# Reshaping a minibinder against Neorickettsia ribonuclease P protein

Our starting design is a 63-residue, three-helix minibinder that lies against the protein component of Neorickettsia ribonuclease P. Structures and binding outcomes here all come from computation, and none has been measured.

Target: MRLRGVKILSGRTFRYYQCNSFGCRSGSILLLISRGTTVEPVVGFIVTKKVGSAVKRNKVRRKLRGLLPFLVSMKKLLNRAYIFIPSPASVFSDFSAMREDVLSCLERAGRSH

Starting binder: NEEEEEEREIQRGLDEVLEEILESDGEVSEEMERRLKYYKERAKKHGVKLSVFEEEILKYVLE

The two are predicted to dock like this:
């Protein structure tokens, strides 16, 4: 699957980036960000069964995917790989709250340079 | 040597499961959880260090 301005992380590209990841947690979101650069922003998700039923996992995944166009348009994604890992609490996060958590992680990652 | 081979086997096994998760749009199946637990336990038994990235994922999946 492909979103405008961002590539969805595949298994082959995952191995390339994992050894240099930076991790940041805010609220219901753990965000892992590669230290190495990519040609374009690359995104992946890991949604565990702790999040809840399949319906709940799909809703959380859709919310995270829905953030991507916003993050791209606001130029919040660098040429790096990003892996989003929602916690069980993310089931109770609306789109706005989840957006704030993700933006907080991205801001902190930028300061760790 | 055998310790280096064991480390590579464990790392390859973890990478394979993580690749499958990413290819499945982030869904983690029961079978995938069992494989992650298996390689986590092998790493512990053989003193193989996992990356911070791997430790965080295993924590979220298995705990």

The binder's first helix rests against the target's Phe14 and Arg15. In the following loop, Gly26 pairs backbone to backbone with the target's Val47, while Asp25 and Glu27 face a basic target helix carrying Arg57, Arg61 and Arg65. The third helix covers a greasy patch around the target's Leu30, Leu32 and Ile46.

Each mutant is built from, and compared with, the running best.

## Phe53Leu and Tyr60Phe

Problem: Is predicted binding better after Phe53Leu and Tyr60Phe, or not?

Solution: Not better; about unchanged. In helix 3, Leu53 keeps most of the old contacts but misses the target's Ile83. Phe60, lacking a hydroxyl, loses the hydrogen bond to the target's Arg25, while its backbone gains one to Lys50. The starting design stays.

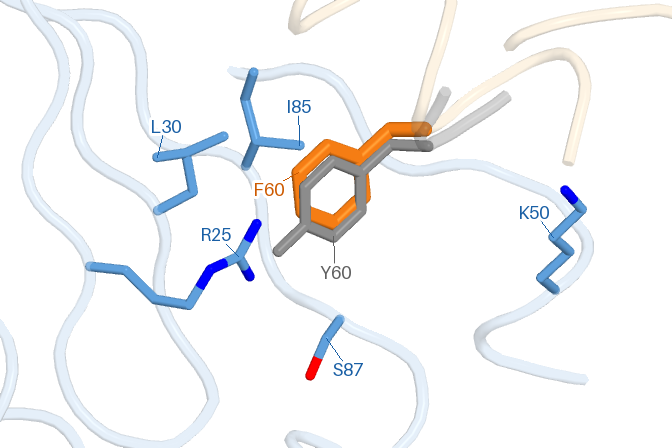
Tyr60Phe near the target's Arg25, Leu30 and Lys50, with the old side chain gray, the new one orange and target residues blue. Dashes in these pictures mark polar contacts in a single prediction; the text counts only contacts that most of the models share.

## Leu22Phe and Glu27Asp

Problem: In predicted binding, is the Leu22Phe, Glu27Asp mutant an improvement or a regression?

Solution: An improvement. From helix 1, Phe22 still touches the target's Leu9 and Phe14 and now reaches Ile46 and Ile83. The shorter Asp27 keeps its salt bridges to the target's Arg57 and Arg61. Fuller hydrophobic contact may help, though neither swap is tested alone. Both carry forward.

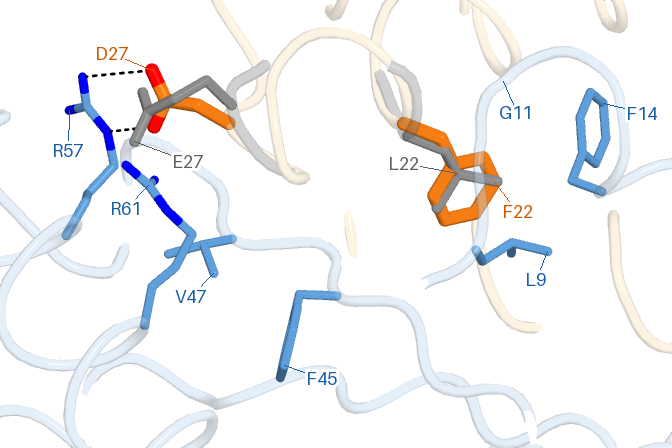
Leu22Phe and Glu27Asp with the target's Leu9, Phe14, Arg57 and Arg61.

## Phe22Met, Glu33Ser, Tyr60His and Leu62His

Problem: True or false: Phe22Met, Glu33Ser, Tyr60His and Leu62His together strengthen predicted binding.

Solution: False; it gets weaker. The mutant cannot be placed reliably on the target. It gives up the well-surrounded Phe22 ring and Tyr60's contact with the target's Leu30, whereas Glu33 and Leu62 are peripheral, but blame cannot be assigned. All are dropped.

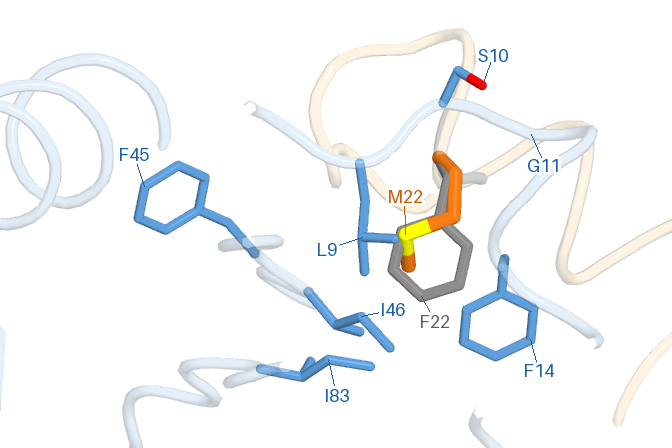
Phe22Met among the target's Leu9, Phe14, Ile46 and Ile83.

## Glu56His

Problem: Might Glu56His make this a weaker binder in the prediction?

Solution: Not weaker; stronger, in fact. Glu56, in helix 3, lies against the target's Leu32. Histidine keeps that contact, adds the target's Ser21 and Phe22, and hydrogen bonds to that serine. A modest, mostly neutral ring probably suits this partly greasy surface better than a carboxylate. His56 stays.

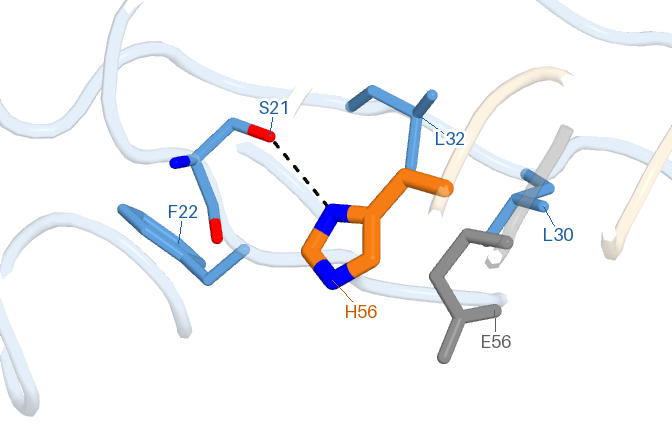
Glu56His beside the target's Ser21, Phe22, Leu30 and Leu32.

## Arg12Glu, Asp15Asn, Glu23Asp and Tyr60Ala

Problem: Is binding expected to be better after Arg12Glu, Asp15Asn, Glu23Asp and Tyr60Ala?

Solution: Better, yes. Glu12 forms a salt bridge with the target's Arg15, where arginine made no lasting contact. Asn15 trades its own bridge for contact with the target's Phe14 and Arg15 and a hydrogen bond to Gln18. Asp23 still holds the target's Gly11 backbone. Ala60 leaves the target's Leu30 and Leu32, but its backbone bonds to Lys50.

His56 loses its bond to the target's Ser21, so that bond seems dispensable. The swaps carry forward and share the credit.

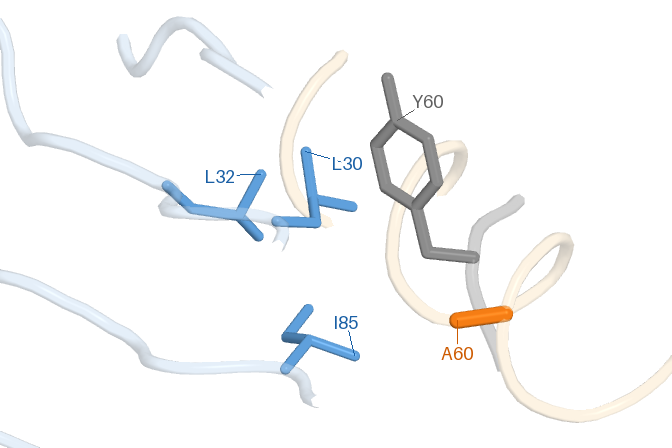
Tyr60Ala near the target's Leu30, Leu32 and Ile85.

## Glu30Asp

Problem: Is Glu30Asp a predicted improvement or a regression over the running best?

Solution: Neither; it performs on par. Both acids, in helix 2, form a salt bridge with the target's Lys49, whose flexibility presumably accommodates either length. Glu30 stays.

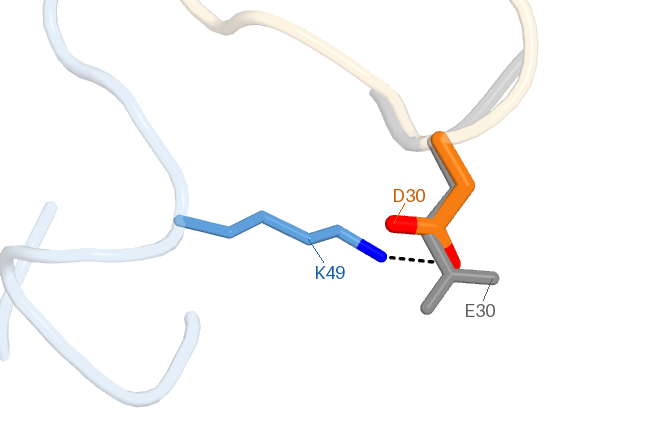
Glu30Asp beside the target's Lys49.

## Glu33Arg

Problem: True or false: Glu33Arg strengthens modelled binding.

Solution: False; binding gets weaker. Glu33, also in helix 2, only grazes the target's Lys49, and arginine makes no consistent contact. So small a contact change explains little, but positive charge near a basic surface is plausibly unwelcome. Glu33 stays.

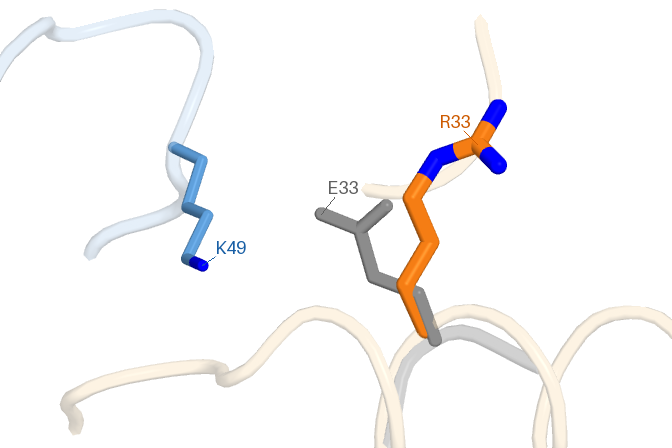
Glu33Arg near the target's Lys49.

## Phe22Asn and Asp23Thr

Problem: Would you expect Phe22Asn and Asp23Thr to make a weaker binder?

Solution: Yes, it is predicted to be weaker. Asn22 loses the target's Phe14, Ile46 and Ile83, hydrogen bonding to Tyr17 instead. Thr23 drops the bond to the target's Gly11 backbone, and the binder's Leu18 slips off the target's Phe14. A polar amide likely fits this hydrophobic site poorly, though either swap could contribute. Neither is kept.

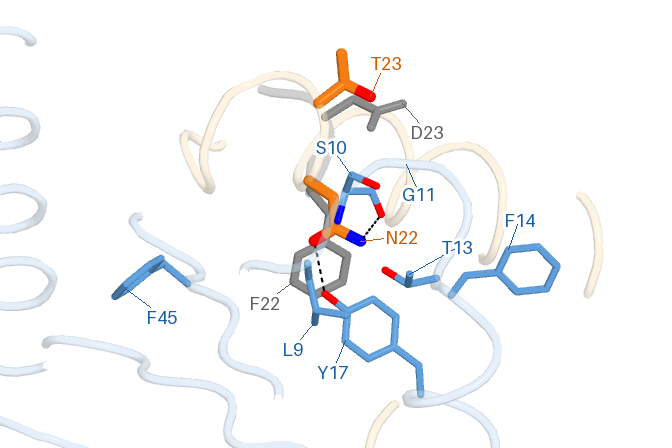
Phe22Asn and Asp23Thr with the target's Leu9, Gly11, Phe14 and Tyr17.

## Phe22Leu, Asp27Glu, Phe53Val and Glu63Asp

Problem: Is computed binding better after Phe22Leu, Asp27Glu, Phe53Val and Glu63Asp, or not?

Solution: Better, yes. Positions 22 and 27 revert, but leucine now reaches the target's Ile46 and Ile83, so those contacts need no ring. Glu27 keeps its salt bridges. Val53 loses the target's Ile83 and gains Ser21, while terminal Asp63 loses a backbone bond to the target's Lys50.

The binder's Ile21 regains the target's Ile46, and its Ser51 bonds to the target's Gln18. Smaller side chains may let the helices settle differently. All carry forward.

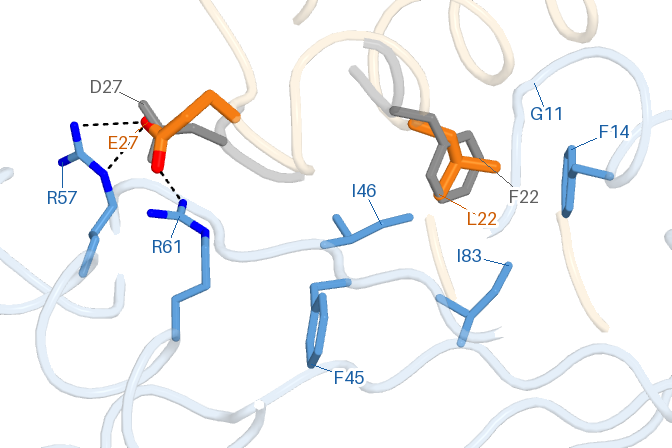
Phe22Leu and Asp27Glu with the target's Phe14, Ile46, Arg57 and Arg61.

## Ile57Val and Val61Ala

Problem: For predicted binding, is the Ile57Val, Val61Ala mutant an improvement or a regression?

Solution: An improvement. Val57 keeps the target's Ile46 but releases Leu32. Ala61 keeps the target's Thr48 but loses a backbone bond to Lys50. Meanwhile, the binder's Ala60 backbone bonds to that threonine, and its Val52 meets the target's Phe22. Trimming helix 3 may allow a snugger fit. Both swaps stay.

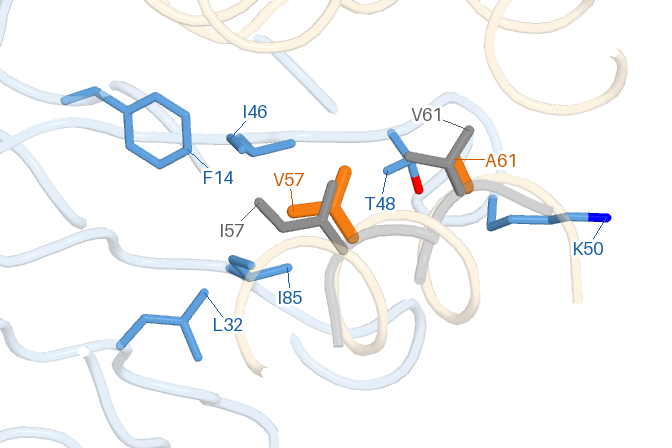
Ile57Val and Val61Ala near the target's Leu32, Ile46, Thr48 and Lys50.

## Glu54Gln and Leu58Ala

Problem: True or false: Glu54Gln and Leu58Ala strengthen predicted binding.

Solution: False; binding is essentially unchanged. Gln54 only brushes the target's Gln18, where glutamate made a hydrogen bond, suggesting that bond matters little. Neither residue at position 58 engages the target consistently. The running best stands.

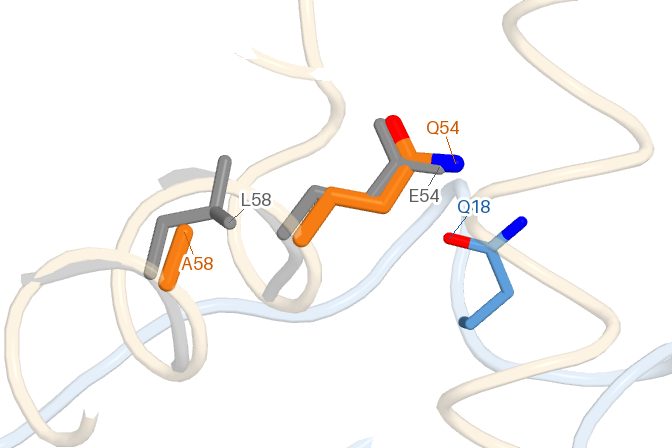
Glu54Gln and Leu58Ala with the target's Gln18.

## Ile21Trp, Asp25Ala, Glu54Gly and Ala61Ser

Problem: Might Ile21Trp, Asp25Ala, Glu54Gly and Ala61Ser weaken modelled binding?

Solution: Yes, greatly. No trustworthy binding arrangement emerges. Ala25 cannot form salt bridges with the target's Arg61 and Arg65, and Trp21 may crowd the target's Ile46. Gly54 could loosen helix 3, while Ser61 adds polarity by the target's Thr48. These causes cannot be separated, and all the swaps are dropped.

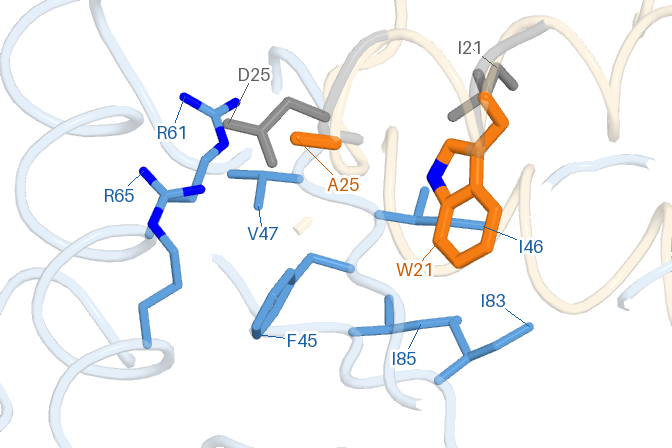
Asp25Ala and Ile21Trp laid onto the earlier design's pose, near the target's Ile46, Arg61 and Arg65.

## Asp23His and Ser29Phe

Problem: Is predicted binding better after Asp23His and Ser29Phe, or not?

Solution: Not better; it's worse. His23 loses the hydrogen bond to the target's Gly11 backbone, while loop position 29 merely skims the target's Lys49 with either side chain. As with Thr23, losing the acid is a plausible, unisolated cause. Neither swap is kept.

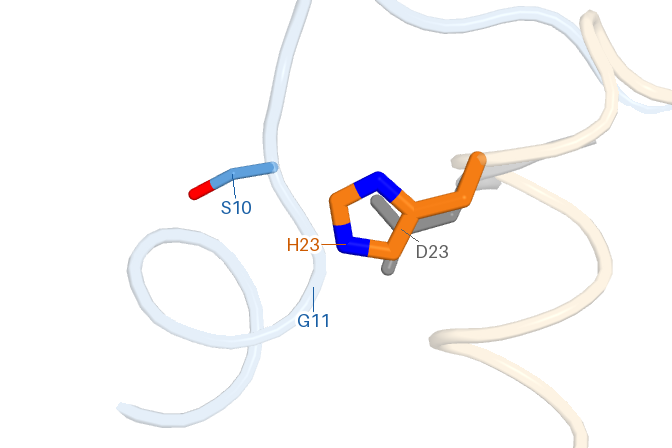
Asp23His beside the target's Ser10 and Gly11.

## Leu18Phe, Glu27Met, Glu54Gly and Leu62Met

Problem: Is the Leu18Phe, Glu27Met, Glu54Gly, Leu62Met mutant a predicted improvement or a regression?

Solution: A regression. Met27 lies along the target's Arg57 and Arg61 but cannot pair with their charges, a likely cost. Phe18 still touches the target's Phe14, Gly54 loses the bond to its Gln18, and Met62 remains marginal. The binder's Leu22 also leaves the target's Ile46. The running best stands.

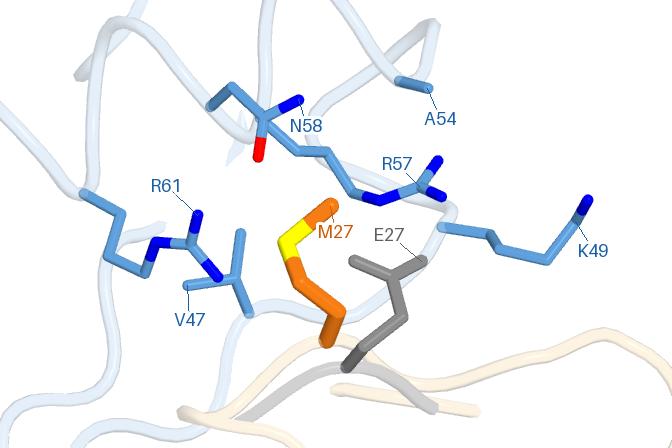
Glu27Met near the target's Arg57 and Arg61.

## Gly26Ile, Glu54Thr, His56Trp and Ala60Gln

Problem: True or false: Gly26Ile, Glu54Thr, His56Trp and Ala60Gln strengthen computed binding.

Solution: False; it gets far weaker. The model finds no dependable placement. Branched Ile26 may disrupt the loop's backbone pairing with the target's Val47, and Trp56 may be too bulky by the target's Leu30 and Leu32. The parts played by Thr54 and Gln60 are unclear. None carries forward.

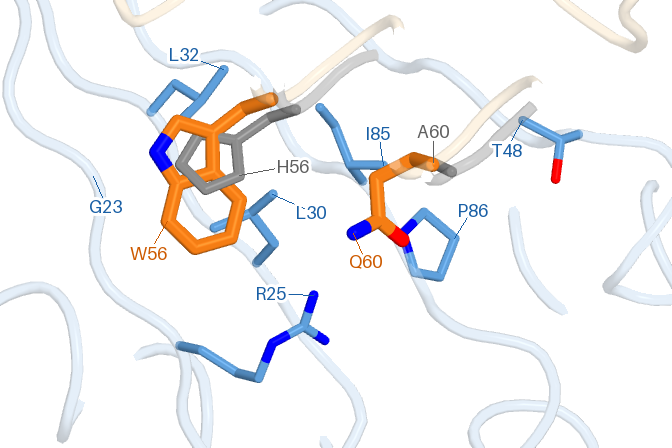
His56Trp and Ala60Gln near the target's Leu30, Leu32 and Thr48.

## Leu18Ile, Glu19His, Ile21Phe and Glu54Asp

Problem: Would Leu18Ile, Glu19His, Ile21Phe and Glu54Asp make this a weaker binder in the prediction?

Solution: Yes, much weaker. Its position on the target is uncertain, so explanations are guesses. His19 gives up the acid that pairs with the target's Arg15. Ile18 and Phe21 reshape the face meeting the target's Phe14 and Ile46, and Asp54 shortens the reach toward its Gln18. All are dropped.

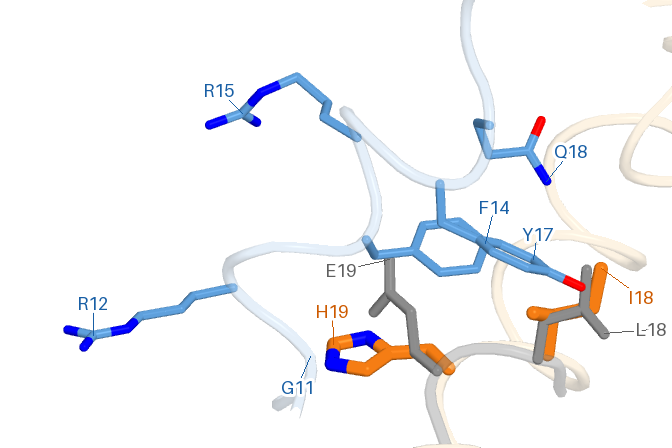
Glu19His and Leu18Ile near the target's Gly11, Phe14 and Arg15.

## Val28Ile and Glu55Arg

Problem: Is binding expected to be better after Val28Ile and Glu55Arg?

Solution: Not better; about the same. In the loop, Ile28 rests on the target's Thr48 just as valine does. Position 55 has no lasting target contact, which may explain why reversing its charge is tolerated. Neither swap is kept.

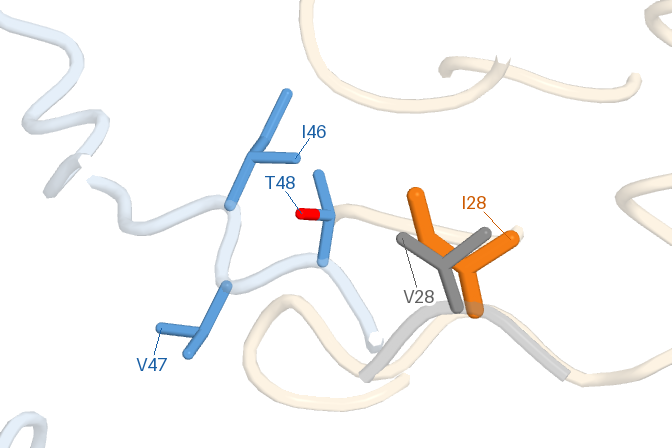
Val28Ile beside the target's Ile46, Val47 and Thr48.

## The overall best design

The best design is the Ile57Val, Val61Ala mutant, which also carries Arg12Glu, Asp15Asn, Glu23Asp, Phe53Val, Glu56His, Tyr60Ala and Glu63Asp. It is predicted to bind far better than the start, with a confidently modelled interface.

Final binder: NEEEEEEREIQEGLNEVLEEILDSDGEVSEEMERRLKYYKERAKKHGVKLSVVEEHVLKAALD

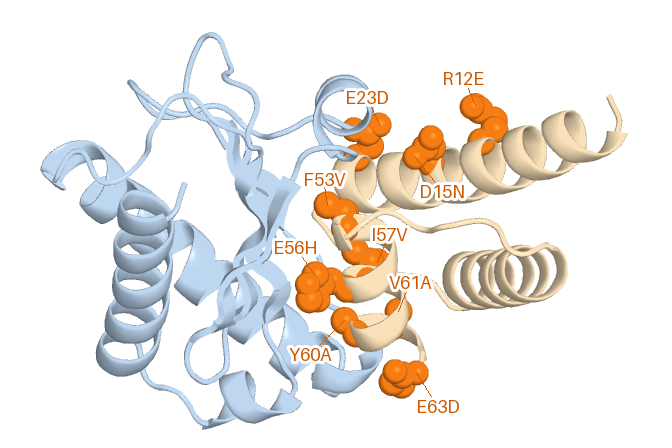
The final complex, with the target pale blue, the binder pale orange and side chains that differ from the start as orange spheres.

## What this target wants

The predictions favor hydrophobic side chains against the target's Phe14 and Ile46: Leu18, Ile21, and leucine or phenylalanine at binder position 22. Around these, they favor acids at 12 and 19 for the target's Arg15, at 23 for its Gly11 backbone, and at 25 and 27 for its Arg57, Arg61 and Arg65. Gly26 pairs with the target's Val47 backbone, and Asn15 bonds to its Gln18.

Along helix 3, the predictions favor histidine at 56, over the target's Leu30 and Leu32, and compact residues at 53, 57, 60 and 61.

They disfavor arginine at 33. With less certainty, since these swaps come in groups, they also argue against a polar residue at 22, losing the acids at 19, 23, 25 or 27, large rings at 21, isoleucine at 26 and tryptophan at 56.